The starting design is a 63-residue minibinder whose two helices lie against a largely helical surface of a large Ala/Glu-rich bacterial protein. Nothing here is measured in a lab: the structures are modelled, and each effect is judged from a computed assessment of the interface.

The target, possibly one domain of the full protein: MFFDWFRKKKTPKKPQRPTDPLAAFDQLIEDLERQGAEIRKSAATLLALRGDLARSEDRYVKRVQELAKRKALADEQGDGKISATLERDRSQAESLLNTTRESLVRAEQDGKLLLEAAADLGNRVAELRIERESASARLAVGGLVSTALQEQVERFEKVLAVDAARDEVERAHALADIYREERGEAVKPG

The starting binder: SKTIPQQVAENFAANARADMKRIKRLIDKSSDGLTKEILEDLYDILDKLLNEIAALLRAILAR

Predicted structure:
Amino acid sequence: MFFDWFRKKKTPKKPQRPTDPLAAFDQLIEDLERQGAEIRKSAATLLALRGDLARSEDRYVKRVQELAKRKALADEQGDGKISATLERDRSQAESLLNTTRESLVRAEQDGKLLLEAAADLGNRVAELRIERESASARLAVGGLVSTALQEQVERFEKVLAVDAARDEVERAHALADIYREERGEAVKPG
Amino acid sequence: SKTIPQQVAENFAANARADMKRIKRLIDKSSDGLTKEILEDLYDILDKLLNEIAALLRAILAR
Repeated sequence: MFFDWFRKKKTPKKPQRPTDPLAAFDQLIEDLERQGAEIRKSAATLLALRGDLARSEDRYVKRVQELAKRKALADEQGDGKISATLERDRSQAESLLNTTRESLVRAEQDGKLLLEAAADLGNRVAELRIERESASARLAVGGLVSTALQEQVERFEKVLAVDAARDEVERAHALADIYREERGEAVKPG
Repeated sequence: SKTIPQQVAENFAANARADMKRIKRLIDKSSDGLTKEILEDLYDILDKLLNEIAALLRAILAR
């Protein structure tokens, strides 16, 4: 019975792990960089909209001025009906001008805030890349420990090729399992 | 019907939640203690990032 466990170990070494935490880091980094690009694109759309709004603002300014001039002329001529119509039209144009100006301010503010969010996200992605390298180093240290224990088990297997003993092989594997559970502690150099 | 900053905030939150779900599934699948710990740290980083960026974008929406 003891030797059956040893024979099970003769399958190919290094079975593929089902989970790769570095791949999870890389996928998250890629997703966040893509979202940063989309946020910048949205900001660019808002800031570009200012050009259209600025042209509209210019048109409404000119319309308000023209209607004000025509109303003043109608007032001078005593045309109260025409003056009232021109004032209603001027007031409507001024309302549209005010709405346009508010939209300009909002597009500017929202565009700049989106650029700030994208920049902050970019800074956080840079920090995440540092954390990825830390995780990579922790995994490398753990891998070296596991490999060292694996090589010790393989040396025992070669020595025991004459006579195999389940208890000795089981002890070596138990130590490897314990060491893997402890890895990640004190990864610091030196 | 939604403003551009609203769409951005909603899309970011949806994408971040999808990423958190994916990482959570990897944590649950992981049999290795070190791998699980690293993934839990990553989950915590993403959760903090979601709250920070969402708070910034939500300030626009509260205006």

On binder helix 1, Ile4, Pro5 and Val8 cover a patch around target Ile39, Leu46 and Leu114, with binder Phe12 and Asn15 meeting target Gln35. Helix 2 lays a stripe of leucines and isoleucines along the target, flanked by salt bridges to target Arg124 and Arg138. Each mutant is compared with the parent sequence, meaning the best design so far, and all mutations are in the binder.

F12D+I23A is predicted to bind far worse than the starting design. Binder Phe12 normally rests against target Gln35 and Leu121, while binder Ile23 only grazes target Leu28. The mutant cannot be placed reliably on the target. Replacing a large aromatic ring with a short, charged group beside a leucine is a plausible cause, though the two mutations are not separated. Neither is kept.

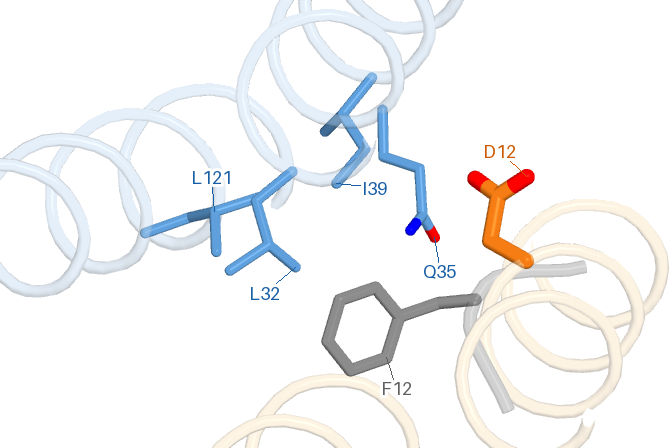
F12D laid onto the earlier pose near target Gln35 and Leu121, with the old side chain gray, the new one orange and target residues blue. The close-ups each come from a single predicted structure, whose polar contacts are dashed; the text counts only contacts that most of the models share.

R17D+K24Q is predicted to boost binding. Neither helix 1 position holds a lasting contact with the target, before or after. Elsewhere, binder Ile45 loses its packing with target Leu128, as does binder Leu49 with target Leu32. The binder's net charge moves in the negative direction, but the contacts do not explain the gain. This mutant becomes the parent sequence.

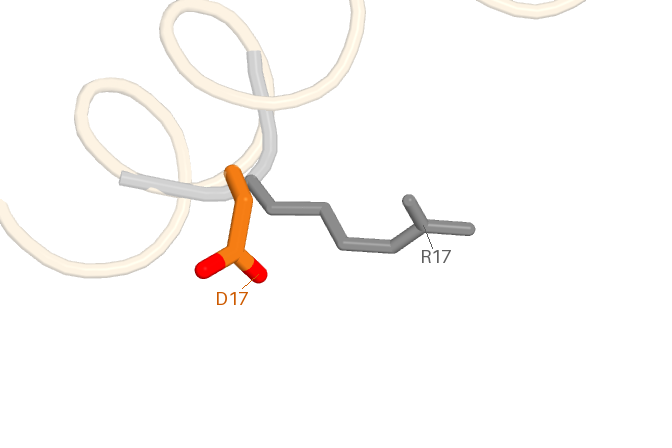
R17D, with no target residue near enough to be drawn.

With L49Y+E52W, predicted binding is about the same. The tyrosine keeps the leucine's contact with target Arg124, reaches target Leu128 and hydrogen bonds to target Glu127. The tryptophan lies against target Arg124, giving up the glutamate's salt bridge to it but also removing a negative charge near target Asp120. These gains and losses may cancel, and neither mutation is kept.

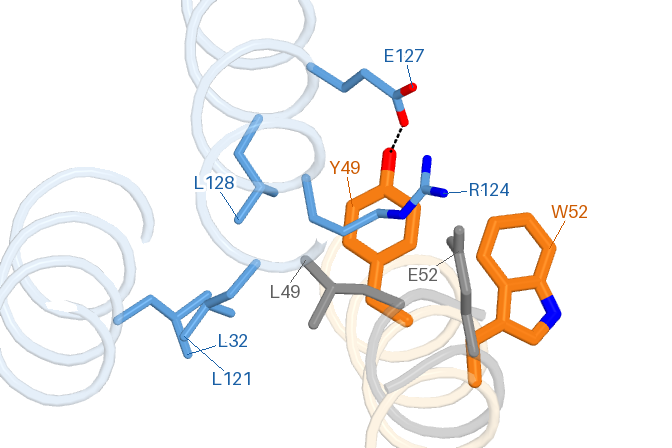
L49Y+E52W beside target Arg124, Glu127 and Leu128.

L39V+L57M is predicted to bind much more weakly. Binder Leu39 sits on target Pro21, whereas the shorter valine meets target Phe25. Binder position 57 makes only glancing contact with either side chain. The whole binder shifts, and despite some new contacts, its Phe12 leaves target Gln35 and its Arg22 loses a salt bridge to target Asp31. Even conservative hydrophobic swaps can apparently upset the fit, and the parent sequence stays.

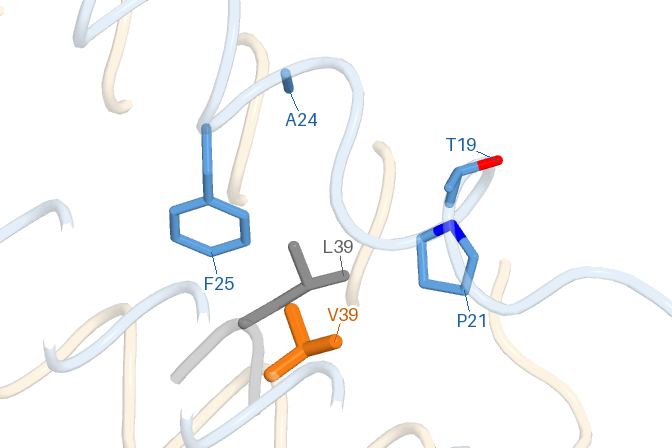
L39V near target Pro21 and Phe25.

E52Y leaves predicted binding essentially unchanged. Binder Glu52 pairs with target Arg124 but sits near the like charge of target Asp120. Tyrosine instead packs against that aspartate and hydrogen bonds to it, while binder Ile38 loses contact with target Pro21. One set of interactions seems to substitute for another, and the glutamate is retained.

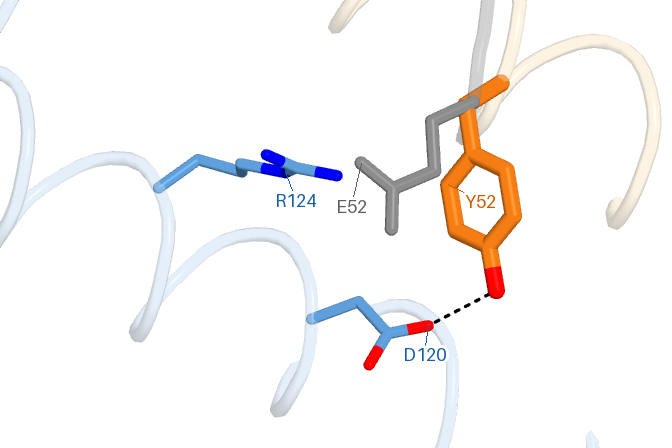
E52Y with target Asp120 and Arg124.

Q7I+L34E is predicted to diminish binding greatly. Binder position 7 has no persistent target contact as glutamine or isoleucine. Binder Leu34 packs against target Leu139, and the glutamate finds no stable partner in its place. Helix 1 also trades several contacts, including that of binder Phe12 with target Gln35. Losing the leucine pair is a likely contributor, although it is not tested alone. Both mutations are dropped.

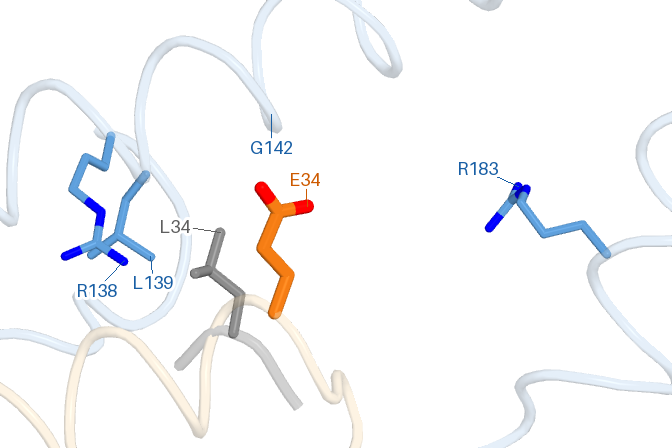
L34E near target Arg138 and Leu139.

L26H+G33E is predicted to bind about as well as the parent sequence. Histidine takes over the leucine's contact with Thr19 in a target loop. Binder Gly33 brushes target Arg183, Gly184 and Glu185, whereas the glutamate holds no lasting contact. The binder shifts, and its Ile45 regains target Leu128. This edge of the interface seems to tolerate polar side chains, but neither mutation is carried forward.

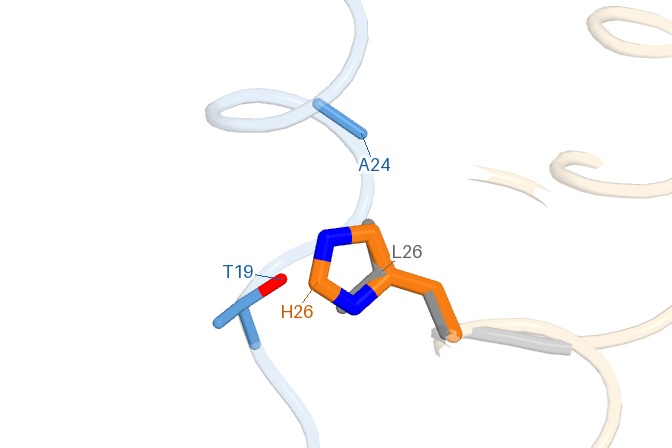
L26H near target Thr19 and Ala24, with the old binder laid onto the new pose.

V8I+L34E is predicted to bind worse. The larger isoleucine keeps the valine's contact with target Ile39 but exchanges target Leu114 for Ser42, and binder Ile4 comes off target Leu46. This time binder Glu34 forms a salt bridge with target Arg138, again in place of packing with target Leu139. Both mutants carrying L34E fall behind, which suggests that hydrophobic contact suits this position better than a negative charge. The parent sequence is unchanged.

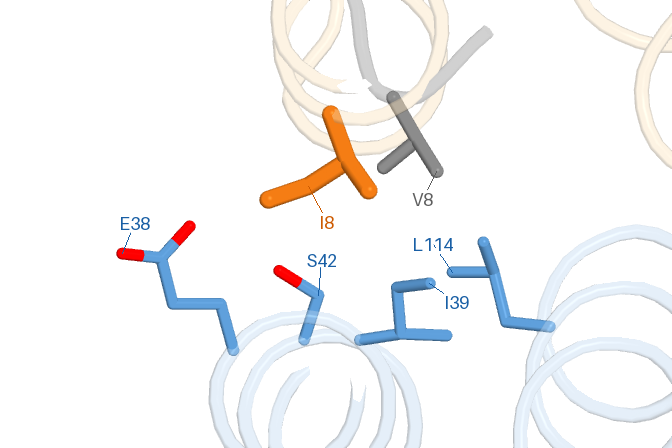
V8I among target Ile39, Ser42 and Leu114.

L42Y on its own is predicted to bind far more weakly. Binder Leu42, on helix 2, nestles among target Ala24, Phe25 and Leu28, and with tyrosine there the complex has no dependable arrangement. This hydrophobic patch probably lacks room for the ring or a partner for its hydroxyl. The leucine stays.

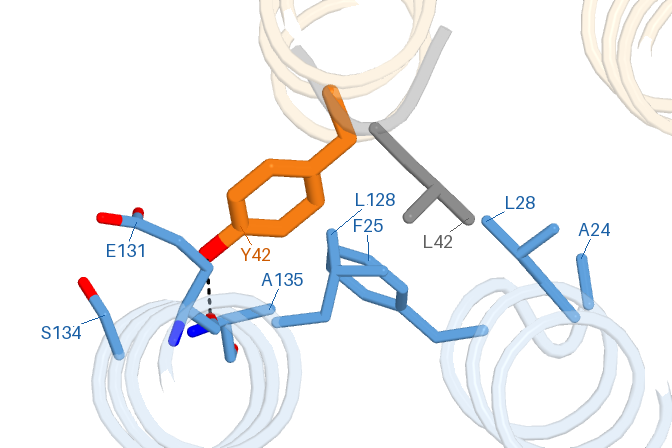
L42Y beside target Ala24, Phe25 and Leu28.

For E37W+L46W, the prediction is much worse binding. In the parent sequence, binder Glu37 forms a salt bridge with target Arg138 and binder Leu46 lies against target Leu28. The mutant's position on the target is too uncertain to assign new contacts. The lost charge pair, the bulk of the tryptophans, or both could be responsible, and the mutations are discarded.

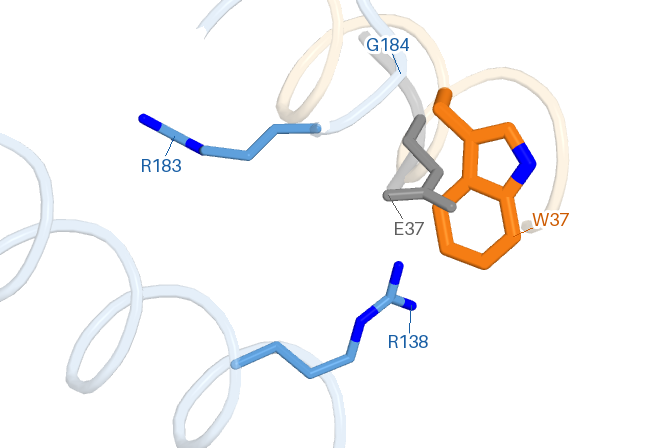
E37W laid onto the earlier pose near target Arg138, Arg183 and Gly184.

G33D+L49E is predicted to bind more tightly. Binder Asp33 makes no persistent contact in this mutant, where the glycine skimmed the target. Binder Glu49 still lies along target Arg124, as the leucine did, and adds a salt bridge to it, despite the nearby like charge of target Glu127. Elsewhere, binder Asn15 gains a hydrogen bond to target Gln35, while binder Arg22 loses its pairing with target Asp31. The new salt bridge is a plausible source of the gain, but neither mutation is isolated. Both enter the parent sequence.

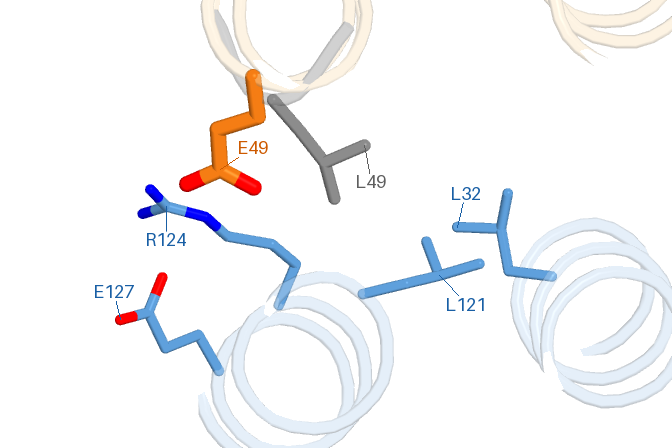
L49E near target Arg124 and Glu127.

F12N+D41Y is predicted to diminish binding sharply. Asparagine hydrogen bonds to target Gln35 but gives up the phenylalanine's packing with it and with target Leu121. Tyrosine trades the aspartate's salt bridge to target Arg138 for packing and a hydrogen bond with target Glu131. Both mutants with a polar residue at binder position 12 fare poorly, suggesting that the ring matters, though each carries a second mutation. This pair is not kept.

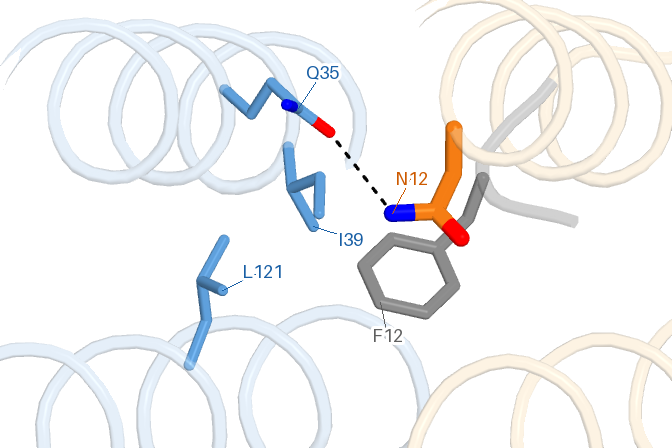
F12N with target Gln35, Ile39 and Leu121.

L46A is predicted to bind better. The alanine only just reaches target Leu28, against which the leucine packed. Its neighbours along helix 2 gain contacts, however: binder Leu42 with target Ala24, binder Leu50 with target Leu32, and binder Glu52 with target Arg124. A smaller side chain may let the helix settle closer, which would also fit the poor result of the mutant with tryptophan here. L46A joins the parent sequence.

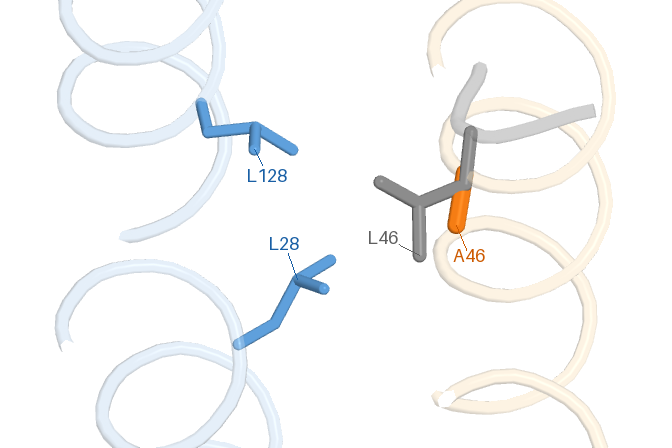
L46A near target Leu28 and Leu128.

E52W makes no appreciable difference to predicted binding. The glutamate's packing and salt bridge with target Arg124 give way to a hydrogen bond from tryptophan to target Asp120, and binder Glu49 also loses its bridge to that arginine. As with tyrosine earlier, position 52 seems able to use either target residue. The glutamate remains.

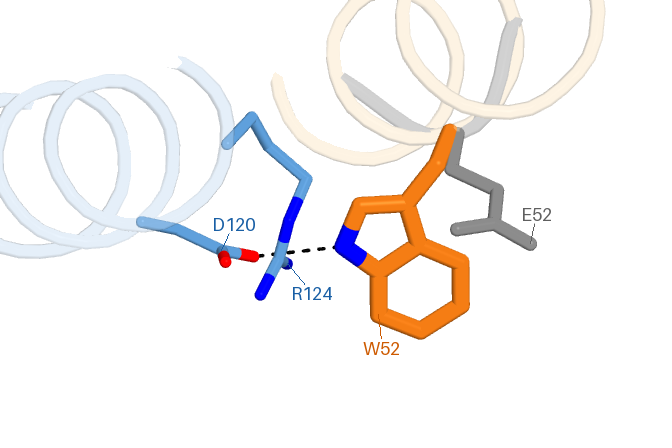
E52W beside target Asp120 and Arg124.

With E49K, binding is predicted to hold level. Binder Glu49 pairs with target Arg124 and sits near the like charge of target Glu127. Lysine reverses this, pairing with the glutamate while packing against target Arg124 and Leu128. Either charge finds one partner and one like-charged neighbour, which may explain the tie. The parent sequence keeps Glu49.

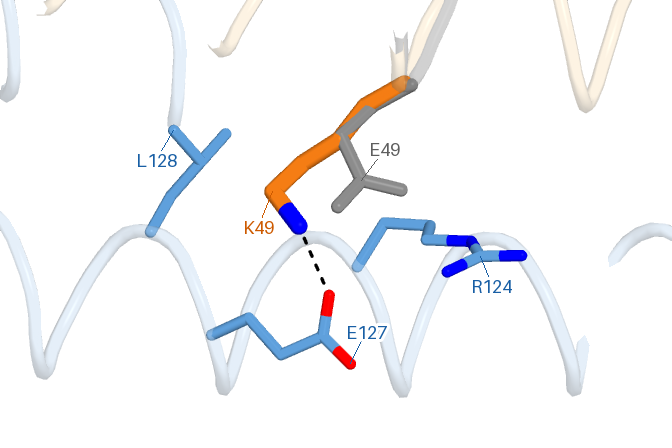
E49K among target Arg124, Glu127 and Leu128.

The best design overall is R17D+K24Q+G33D+L46A+L49E. It is predicted to bind far better than the starting design, and its interface is modelled with confidence.

Its sequence: SKTIPQQVAENFAANADADMKRIQRLIDKSSDDLTKEILEDLYDIADKELNEIAALLRAILAR

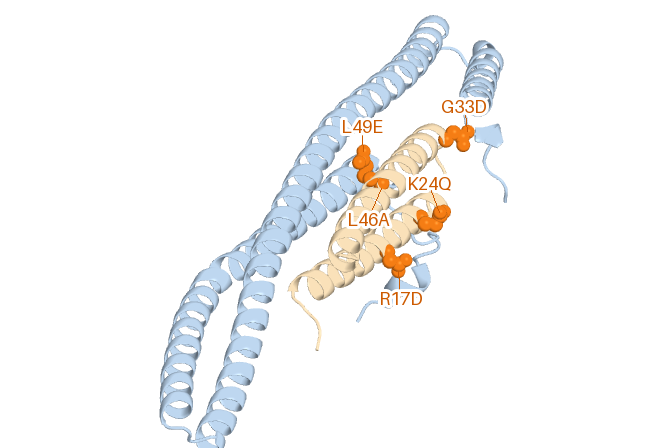
The whole final complex, with the target pale blue, the binder pale orange and side chains that differ from the start as orange spheres.

Against this target, the predictions favor a closely fitted hydrophobic stripe with charged partners along its edges. On helix 1, that means keeping binder Ile4, Pro5 and Val8 on the patch around target Ile39, Leu46 and Leu114, and the ring of binder Phe12 against target Gln35 and Leu121. On helix 2, it means aliphatic side chains at binder positions 34, 38, 39 and 42, covering target Pro21, Ala24, Phe25 and Leu139. The clearest evidence, from single mutations, favors leucine over tyrosine at 42 and alanine over leucine at 46.

At the edges, the favored design keeps binder Glu37 and Asp41 beside target Arg138. Binder position 49 accepts either charge between target Arg124 and Glu127, and position 52 accepts glutamate or an aromatic residue. The predictions argue against a bulky ring at binder position 42 and, less certainly because the mutations come in pairs, against polar residues at 12, glutamate at 34, a shorter side chain at 39, and large aromatics at 37, 41 or 46.